Biochemist: The target is a DUF2846 domain-containing protein from Nitrosospira multiformis: MNLVFNRYAIAYLVALALSGCASFEPVKVYDGRIKNGKEVATIVGQKYRKAWNNPVGVFVSRVDGKTLDNVWIGFPYVIQVDPGTHDLEIGGFYGNLYHRTLPKIRVLVEAGKVYQIDSQLRRVPDGGTAAYYSLRYFGKWEEYENFLSKHPEYERGTPLP

The starting design, our first template, is an 88-residue minibinder: MKLTKEERKKRLIEMLLEYLEKKGYTLENIRNADFDDFKDEVDGEIKEITSLIVLIDPKGKNSDDSDKIILANFYITEDGDSKVNSND

In silico complex, binder last:
Amino acid sequence: MNLVFNRYAIAYLVALALSGCASFEPVKVYDGRIKNGKEVATIVGQKYRKAWNNPVGVFVSRVDGKTLDNVWIGFPYVIQVDPGTHDLEIGGFYGNLYHRTLPKIRVLVEAGKVYQIDSQLRRVPDGGTAAYYSLRYFGKWEEYENFLSKHPEYERGTPLP
Amino acid sequence: MKLTKEERKKRLIEMLLEYLEKKGYTLENIRNADFDDFKDEVDGEIKEITSLIVLIDPKGKNSDDSDKIILANFYITEDGDSKVNSND
């Protein structure tokens, strides 16, 4: 039981922890030493709002069967993986809807490249809408860093042009 | 008179803890949580809003792809108006 502190003290500490750190660094999905962005592939999700009550979040939830579970540091909107082939399971929320079964894609990614997760919304026979995901090449790691430096309004996770 | 960002986050965490207790969940059921601070039009007026978006896995952490992941969105305006939207 995590009630050693009173409920409000726990809430205050969690709020402080969440306010400063969660959105700044890619989630590193590889073993061993910290690698330079030129040595790994970077995958960028989507974080934006259609309306104040209609948030959109698209992120890699699992890589090769390993869940990217970062309680209290946000969603894994930007991740880094070793170059090569990976199986990705994509988490996605659209307003208050979340995928019942995570879409899966198999991708081949290269060192030093940055990819954007794109979504296609398609009508299905039931009258609903399904989301299909793919990776789009954005540019090299250096170009991504330069782009972010020139566009301070872009958070890590803001969809790339 | 108006709530600060810090006051809004504290209230959202209190709302989250109340929600978890009511549903029989604990903090171990939370997979991801993210705050967002922004301005937007609410009922014809631009207001500061803080939201807390939470993914909850009823089976707890380390589960495989659960058939029922809960998305809960908690928000509160600078005026103290608050709401919970969830797919539960």
């Amino acid at each position: 039981m995590n009630l050693v502190f009173n409920r409000y003290a726990i809430a205050y500490l969690v709020a402080l922890a969440l306010s400063g750190c969660a959105s700044f660094e890619p989630v590193k999905v590889y073993d061993g030493r910290i690698k330079n962005g030129k040595e790994v592939a970077t995958i960028v999700g989507q974080k934006y709002r259609k309306a104040w009550n209609n948030p959109v979040g698209v992120f890699v939830s699992r890589v090769d069967g390993k869940t990217l579970d970062n309680v209290w540091i946000g969603f894994p909107y930007v991740i880094q993986v070793d170059p090569g082939t990976h199986d990705l399971e994509i988490g996605g929320f659209y307003g208050n809807l979340y995928h019942r079964t995570l879409p899966k894609i198999r991708v081949l990614v290269e060192a030093g490249k940055v990819y954007q997760i794109d979504s296609q919304l398609r009508r299905v026979p039931d009258g609903g809408t399904a989301a299909y995901y793919s990776l789009r090449y954005f540019g090299k790691w250096e170009e991504y860093e330069n782009f972010l430096s020139k566009h301070p309004e872009y958070e890590r996770g803001t969809p790339l042009p | 008179m108006k709530l600060t960002k810090e006051e809004r986050k504290k209230r959202l965490i209190e709302m989250l803890l109340e929600y978890l207790e009511k549903k029989g969940y604990t903090l171990e059921n939370i997979r991801n949580a993210d705050f967002d601070d922004f301005k937007d039009e609410v009922d014809g007026e631009i207001k500061e809003i803080t939201s807390l978006i939470v993914l909850i896995d009823p089976k707890g952490k380390n589960s495989d792809d659960s058939d029922k992941i809960i998305l809960a969105n908690f928000y509160i305006t600078e005026d103290g108006d608050s709401k919970v939207n969830s797919n539960d």

What does the site look like?

Structural biologist: The target offers a largely hydrophobic helix, then strands and loops bearing the aromatic W52, F59, W72, F75, F93 and Y98 and the basic K47, R49, R62 and R100. Every structure and outcome here is computed; none is measured.

Biochemist: Would you keep or drop a mutant with L27->A, L55->M and I69->M?

Structural biologist: Drop it; predicted binding suffers. Binder loop positions 27 and 69 still touch target W72 and Y98 respectively, but in strand 2, M55 loses target F59 while holding F75 and Y98. Flexible methionine may fit this aromatic patch less well, though any of the replacements could be responsible.

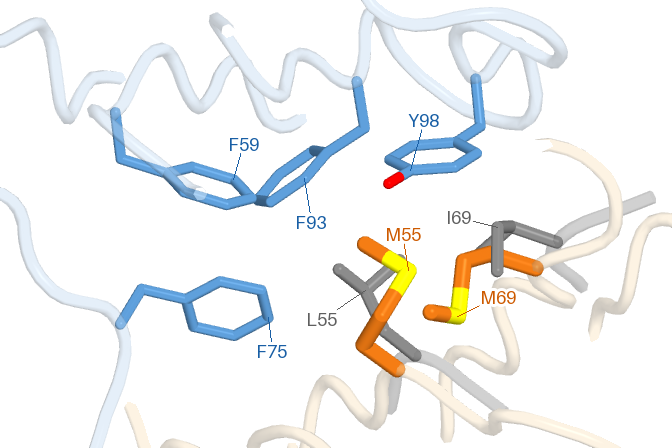
L55->M and I69->M, old side chains gray and new orange, with target F59, F75, F93 and Y98 in blue. Dashes in these pictures mark polar contacts in a single prediction; the discussion ignores those that don't recur across predictions.

Biochemist: Tell me what L71->Y does to affinity.

Structural biologist: It lowers predicted affinity. The leucine, in strand 3, rests against target F93 and N96; tyrosine keeps F93 but trades N96 for Y98. Its larger, rigid ring probably suits the space less well.

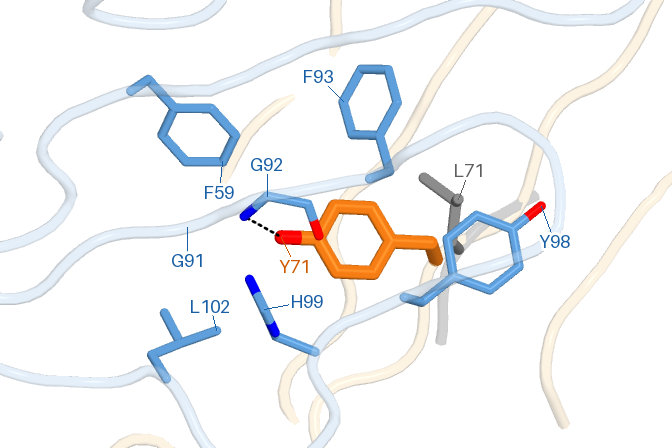
L71->Y among target residues including F59, F93 and Y98.

Biochemist: Is a mutant with E21->D, D65->N and D67->N going to bind worse?

Structural biologist: No, about equally in the prediction, so the template stays. Shortening E21 in the binder's helix 1 breaks its salt bridge to target R7, which may be dispensable. Of the neutralized loop residues, D65 had no stable partner and D67 only grazed target R100.

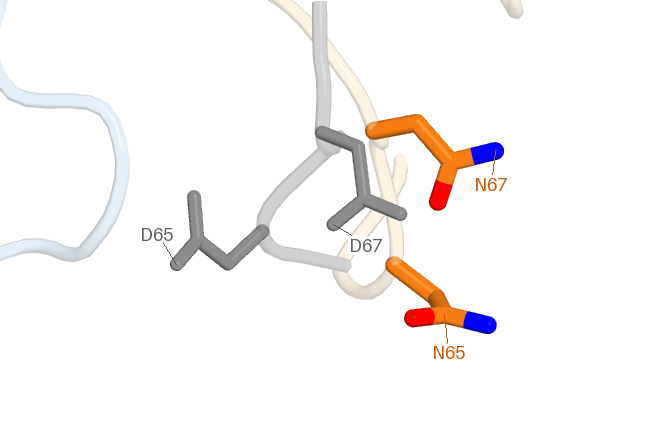
D65->N and D67->N, with the old binder overlaid on the new pose and no target residue near enough to draw.

Biochemist: Predict the consequence of S63->N for target engagement.

Structural biologist: Weaker engagement is expected. Neither side chain at this loop position holds a lasting contact with the target, so the contacts don't explain it.

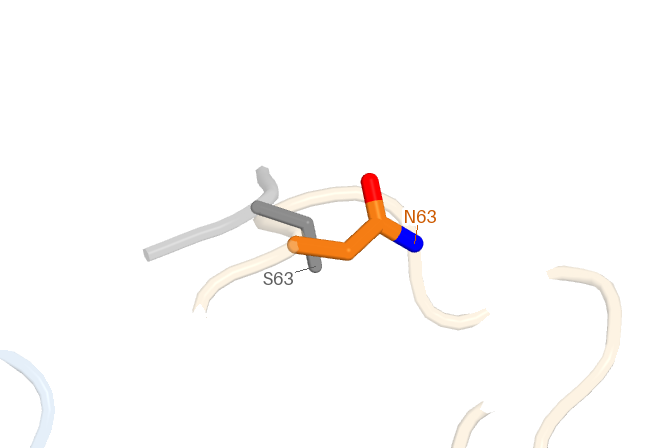
S63->N, with no target residue near enough to draw.

Biochemist: Would you keep F35->T or drop it?

Structural biologist: Drop it; modelled binding suffers. Threonine in strand 1 still meets target L18, but offers less hydrophobic surface than phenylalanine. Binder D36 and S51 also lose their salt bridge and hydrogen bond to target R49, which may contribute.

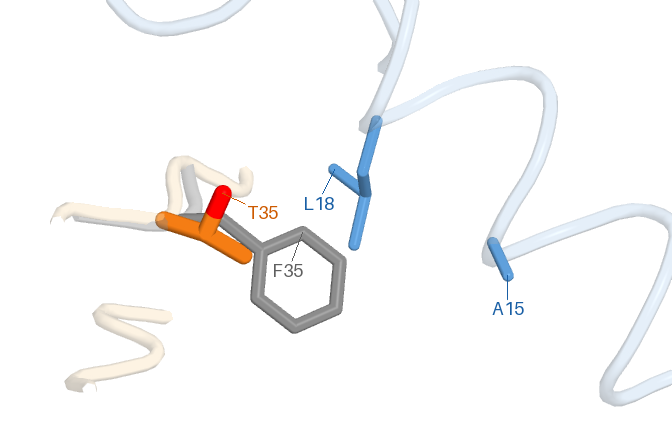
F35->T beside target A15 and L18.

Biochemist: What do A33->M, D34->Y and L71->M do to affinity?

Structural biologist: They lower predicted affinity sharply. In strand 1, binder M33 leans on target I73 instead of W72, and Y34 makes a hydrogen bond to target K47 where aspartate made a salt bridge. Binder M71 retains leucine's partners. Losing the charge pair is a plausible cause, but it isn't isolated.

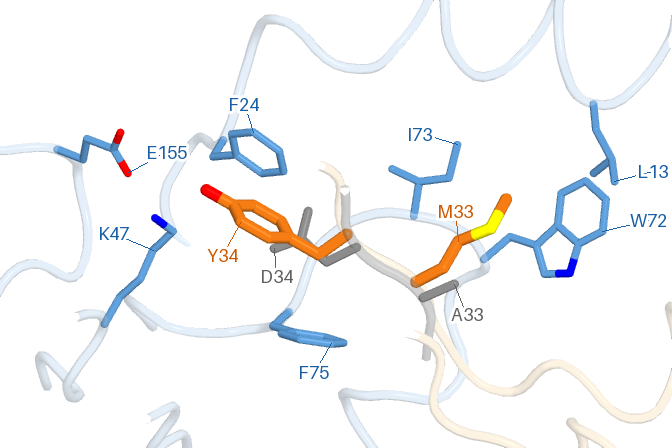
D34->Y and A33->M with target residues including K47, W72, I73 and F75.

Biochemist: Will a mutant with F38->Y, S51->A and I53->V bind worse?

Structural biologist: Yes, worse, by the prediction. In strand 1, binder Y38 leaves target W52 for K50 and A51. In strand 2, binder A51 lacks the hydroxyl that bonded to target R49, and the shorter V53 keeps target F75 and F93 but misses P55. Their separate effects are unclear from this mutant.

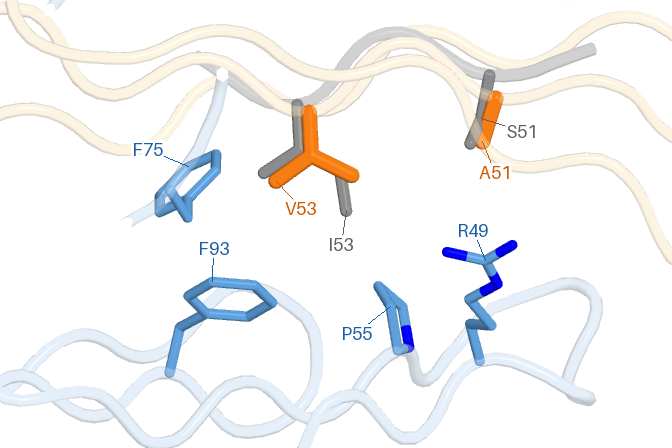
I53->V and S51->A with target R49, P55, F75 and F93.

Biochemist: What do you predict for engagement with L71->V?

Structural biologist: Probably no change in modelled engagement, so the template keeps leucine. Valine preserves contact with target F93 and N96 and adds Y98. A compact aliphatic side chain seems tolerated where tyrosine is not.

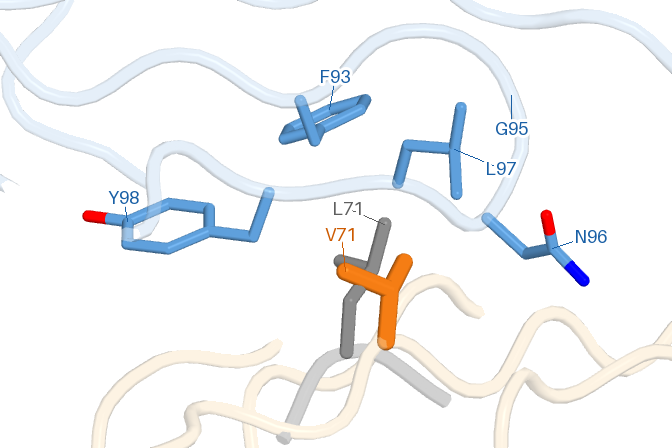
L71->V with target residues including F93, N96 and Y98.

Biochemist: Keep or drop F38->Y on its own?

Structural biologist: Keep it; predicted binding improves, and this becomes the template. The ring still lies against target R49 and W52, and gains a hydrogen bond to the W52 backbone, presumably through its hydroxyl. Binder D36 gains a salt bridge to target K47, while binder S51 releases target R49. The earlier combination therefore probably suffers from S51->A or I53->V, or their interplay with tyrosine.

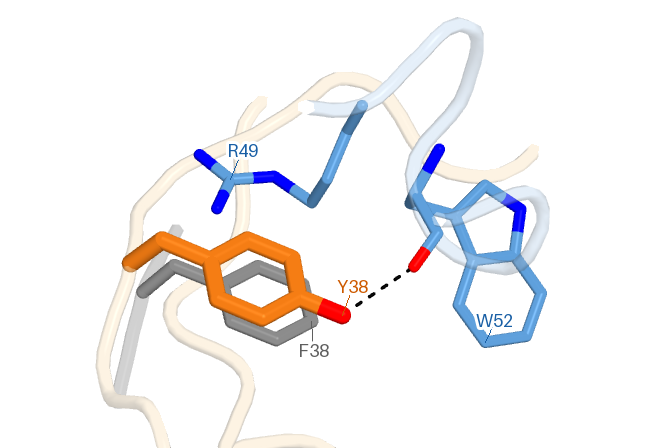
F38->Y beside target R49 and W52.

Biochemist: Tell me what L55->Y does to affinity.

Structural biologist: It greatly lowers computed affinity. Leucine touched target F75 and Y98; tyrosine meets F59, F75 and G91 and hydrogen-bonds to the G92 backbone, but leaves Y98. Binder I69 also loses target Y98, and binder L71 loses target N96. The extra bulk may dislodge neighbouring packing, costing more than a hydrogen bond repays.

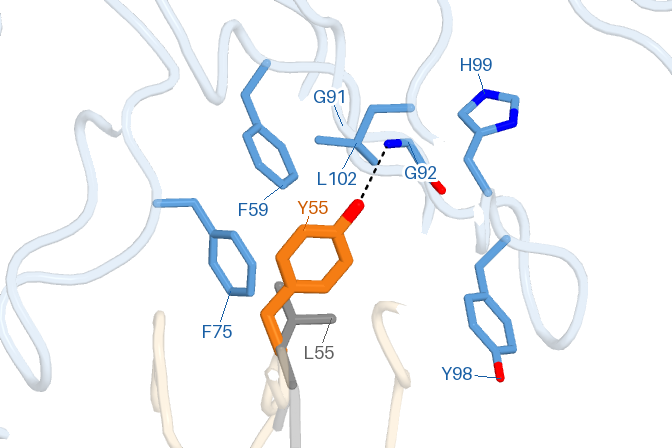
L55->Y with target residues including F59, F75, G92 and Y98.

Biochemist: Is a mutant with E14->Q, S63->G and N85->T going to bind worse?

Structural biologist: No, it is predicted to bind better, and all three join the template. These positions, in helix 1, a loop and strand 4, only skim the target before and after. Binder D65 gains a salt bridge to target R62, though it also nears the like-charged target E89. Glycine may let the loop settle differently, but no single replacement can be credited.

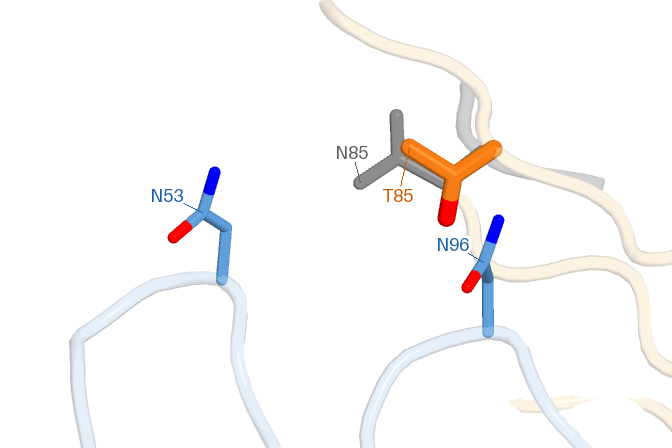
N85->T near target N53 and N96.

Biochemist: Predict the consequence of R31->K, D34->E and D40->S.

Structural biologist: Engagement is expected to weaken. All lie in strand 1, where position 31 remains peripheral. Binder E34 keeps its bridge to target K47 and adds R49 and Y77; binder S40 bonds to the target backbone at K50 as well as W52. However, binder Y75 loses its hydrogen bond to the target N53 backbone. With such gains, the contacts don't readily explain the decline.

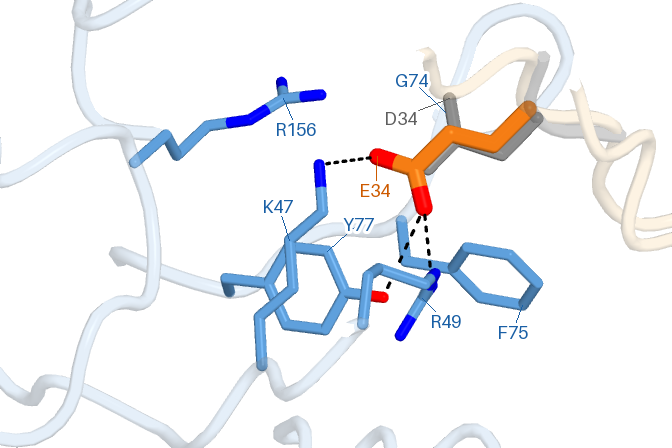
D34->E with target residues including K47, R49, F75 and Y77.

Biochemist: Would you keep or drop a mutant with D40->E, I53->T and L71->F?

Structural biologist: Drop it; predicted binding suffers badly. Binder E40 loses the hydrogen bond to the target W52 backbone. Binder T53 loses target P55 and brings a polar group to F75 and F93, while binder F71 adds target Y98 but, like tyrosine, may be too bulky. Each could contribute.

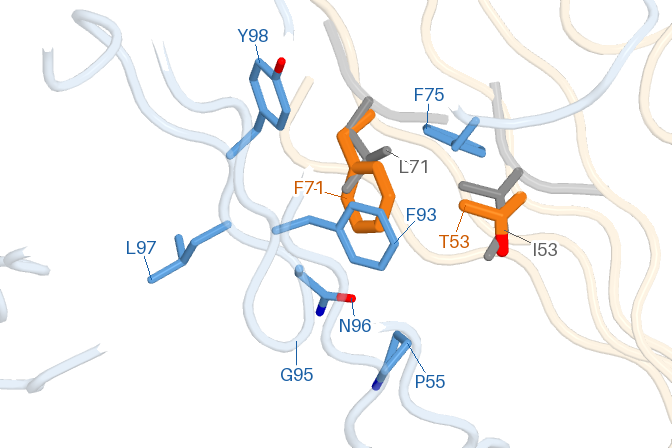
L71->F and I53->T with target residues including P55, F75, F93 and Y98.

Biochemist: What do E6->F, L55->G and N87->M do to affinity?

Structural biologist: They lower predicted affinity severely, and the binder can't be placed reliably, so its new contacts are unknown. Binder E6 in helix 1 and N87 in a loop were marginal, whereas L55 nestled against target F59, F75 and Y98. Removing that side chain is the likeliest cause, though unproven.

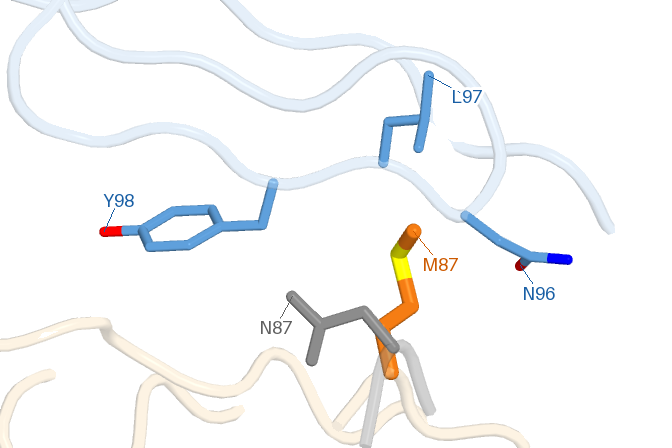
N87->M with target N96, L97 and Y98.

Biochemist: Is the N32->A mutant going to bind worse?

Structural biologist: Yes, far worse in the prediction. Alanine in strand 1 still touches target F75, but lacks the amide that hydrogen-bonded to the target G74 backbone. That bond probably helps hold the strand against the target loop.

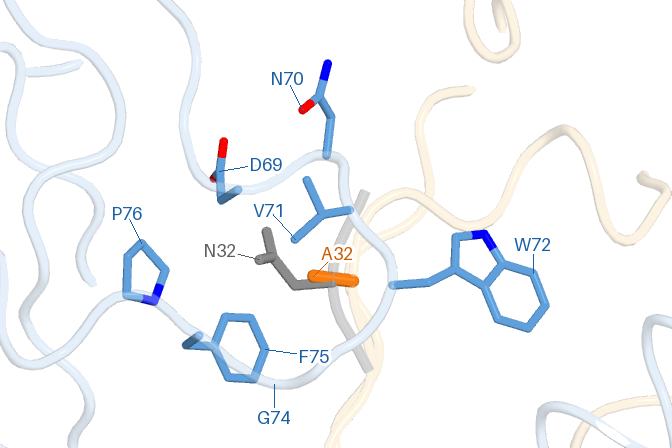
N32->A with target residues including W72, G74 and F75.

Biochemist: Which design comes out best overall?

Structural biologist: The template carrying E14->Q, F38->Y, S63->G and N85->T: MKLTKEERKKRLIQMLLEYLEKKGYTLENIRNADFDDYKDEVDGEIKEITSLIVLIDPKGKNGDDSDKIILANFYITEDGDSKVTSND

It is predicted to bind far better than the start, with a confidently modelled interface.

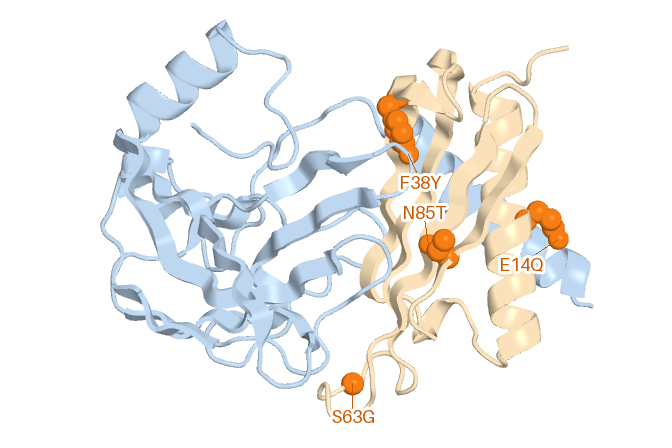
The whole final complex, target pale blue and binder pale orange, with side chains that differ from the start as orange spheres.

Biochemist: So what does this target want from a binder?

Structural biologist: The predictions favor precise polar contacts along binder strand 1: asparagine at 32 for the target G74 backbone, and tyrosine at 38 for target W52. Phenylalanine is preferred over threonine at 35. Aspartates at 34 and 40, facing target K47 and W52, look worth retaining, although that evidence comes from combined replacements, as does the support for binder Q14, G63 and T85.

Against the target's F59, F75, F93 and Y98, they favor branched aliphatic side chains: leucine at binder 55, leucine or valine at 71, and probably isoleucine at 53. They disfavor aromatic rings at 55 and 71, asparagine at 63, and removing the amide at 32. Shrinking 53 or 55 also looks risky, as does gaining new contacts at the expense of established packing.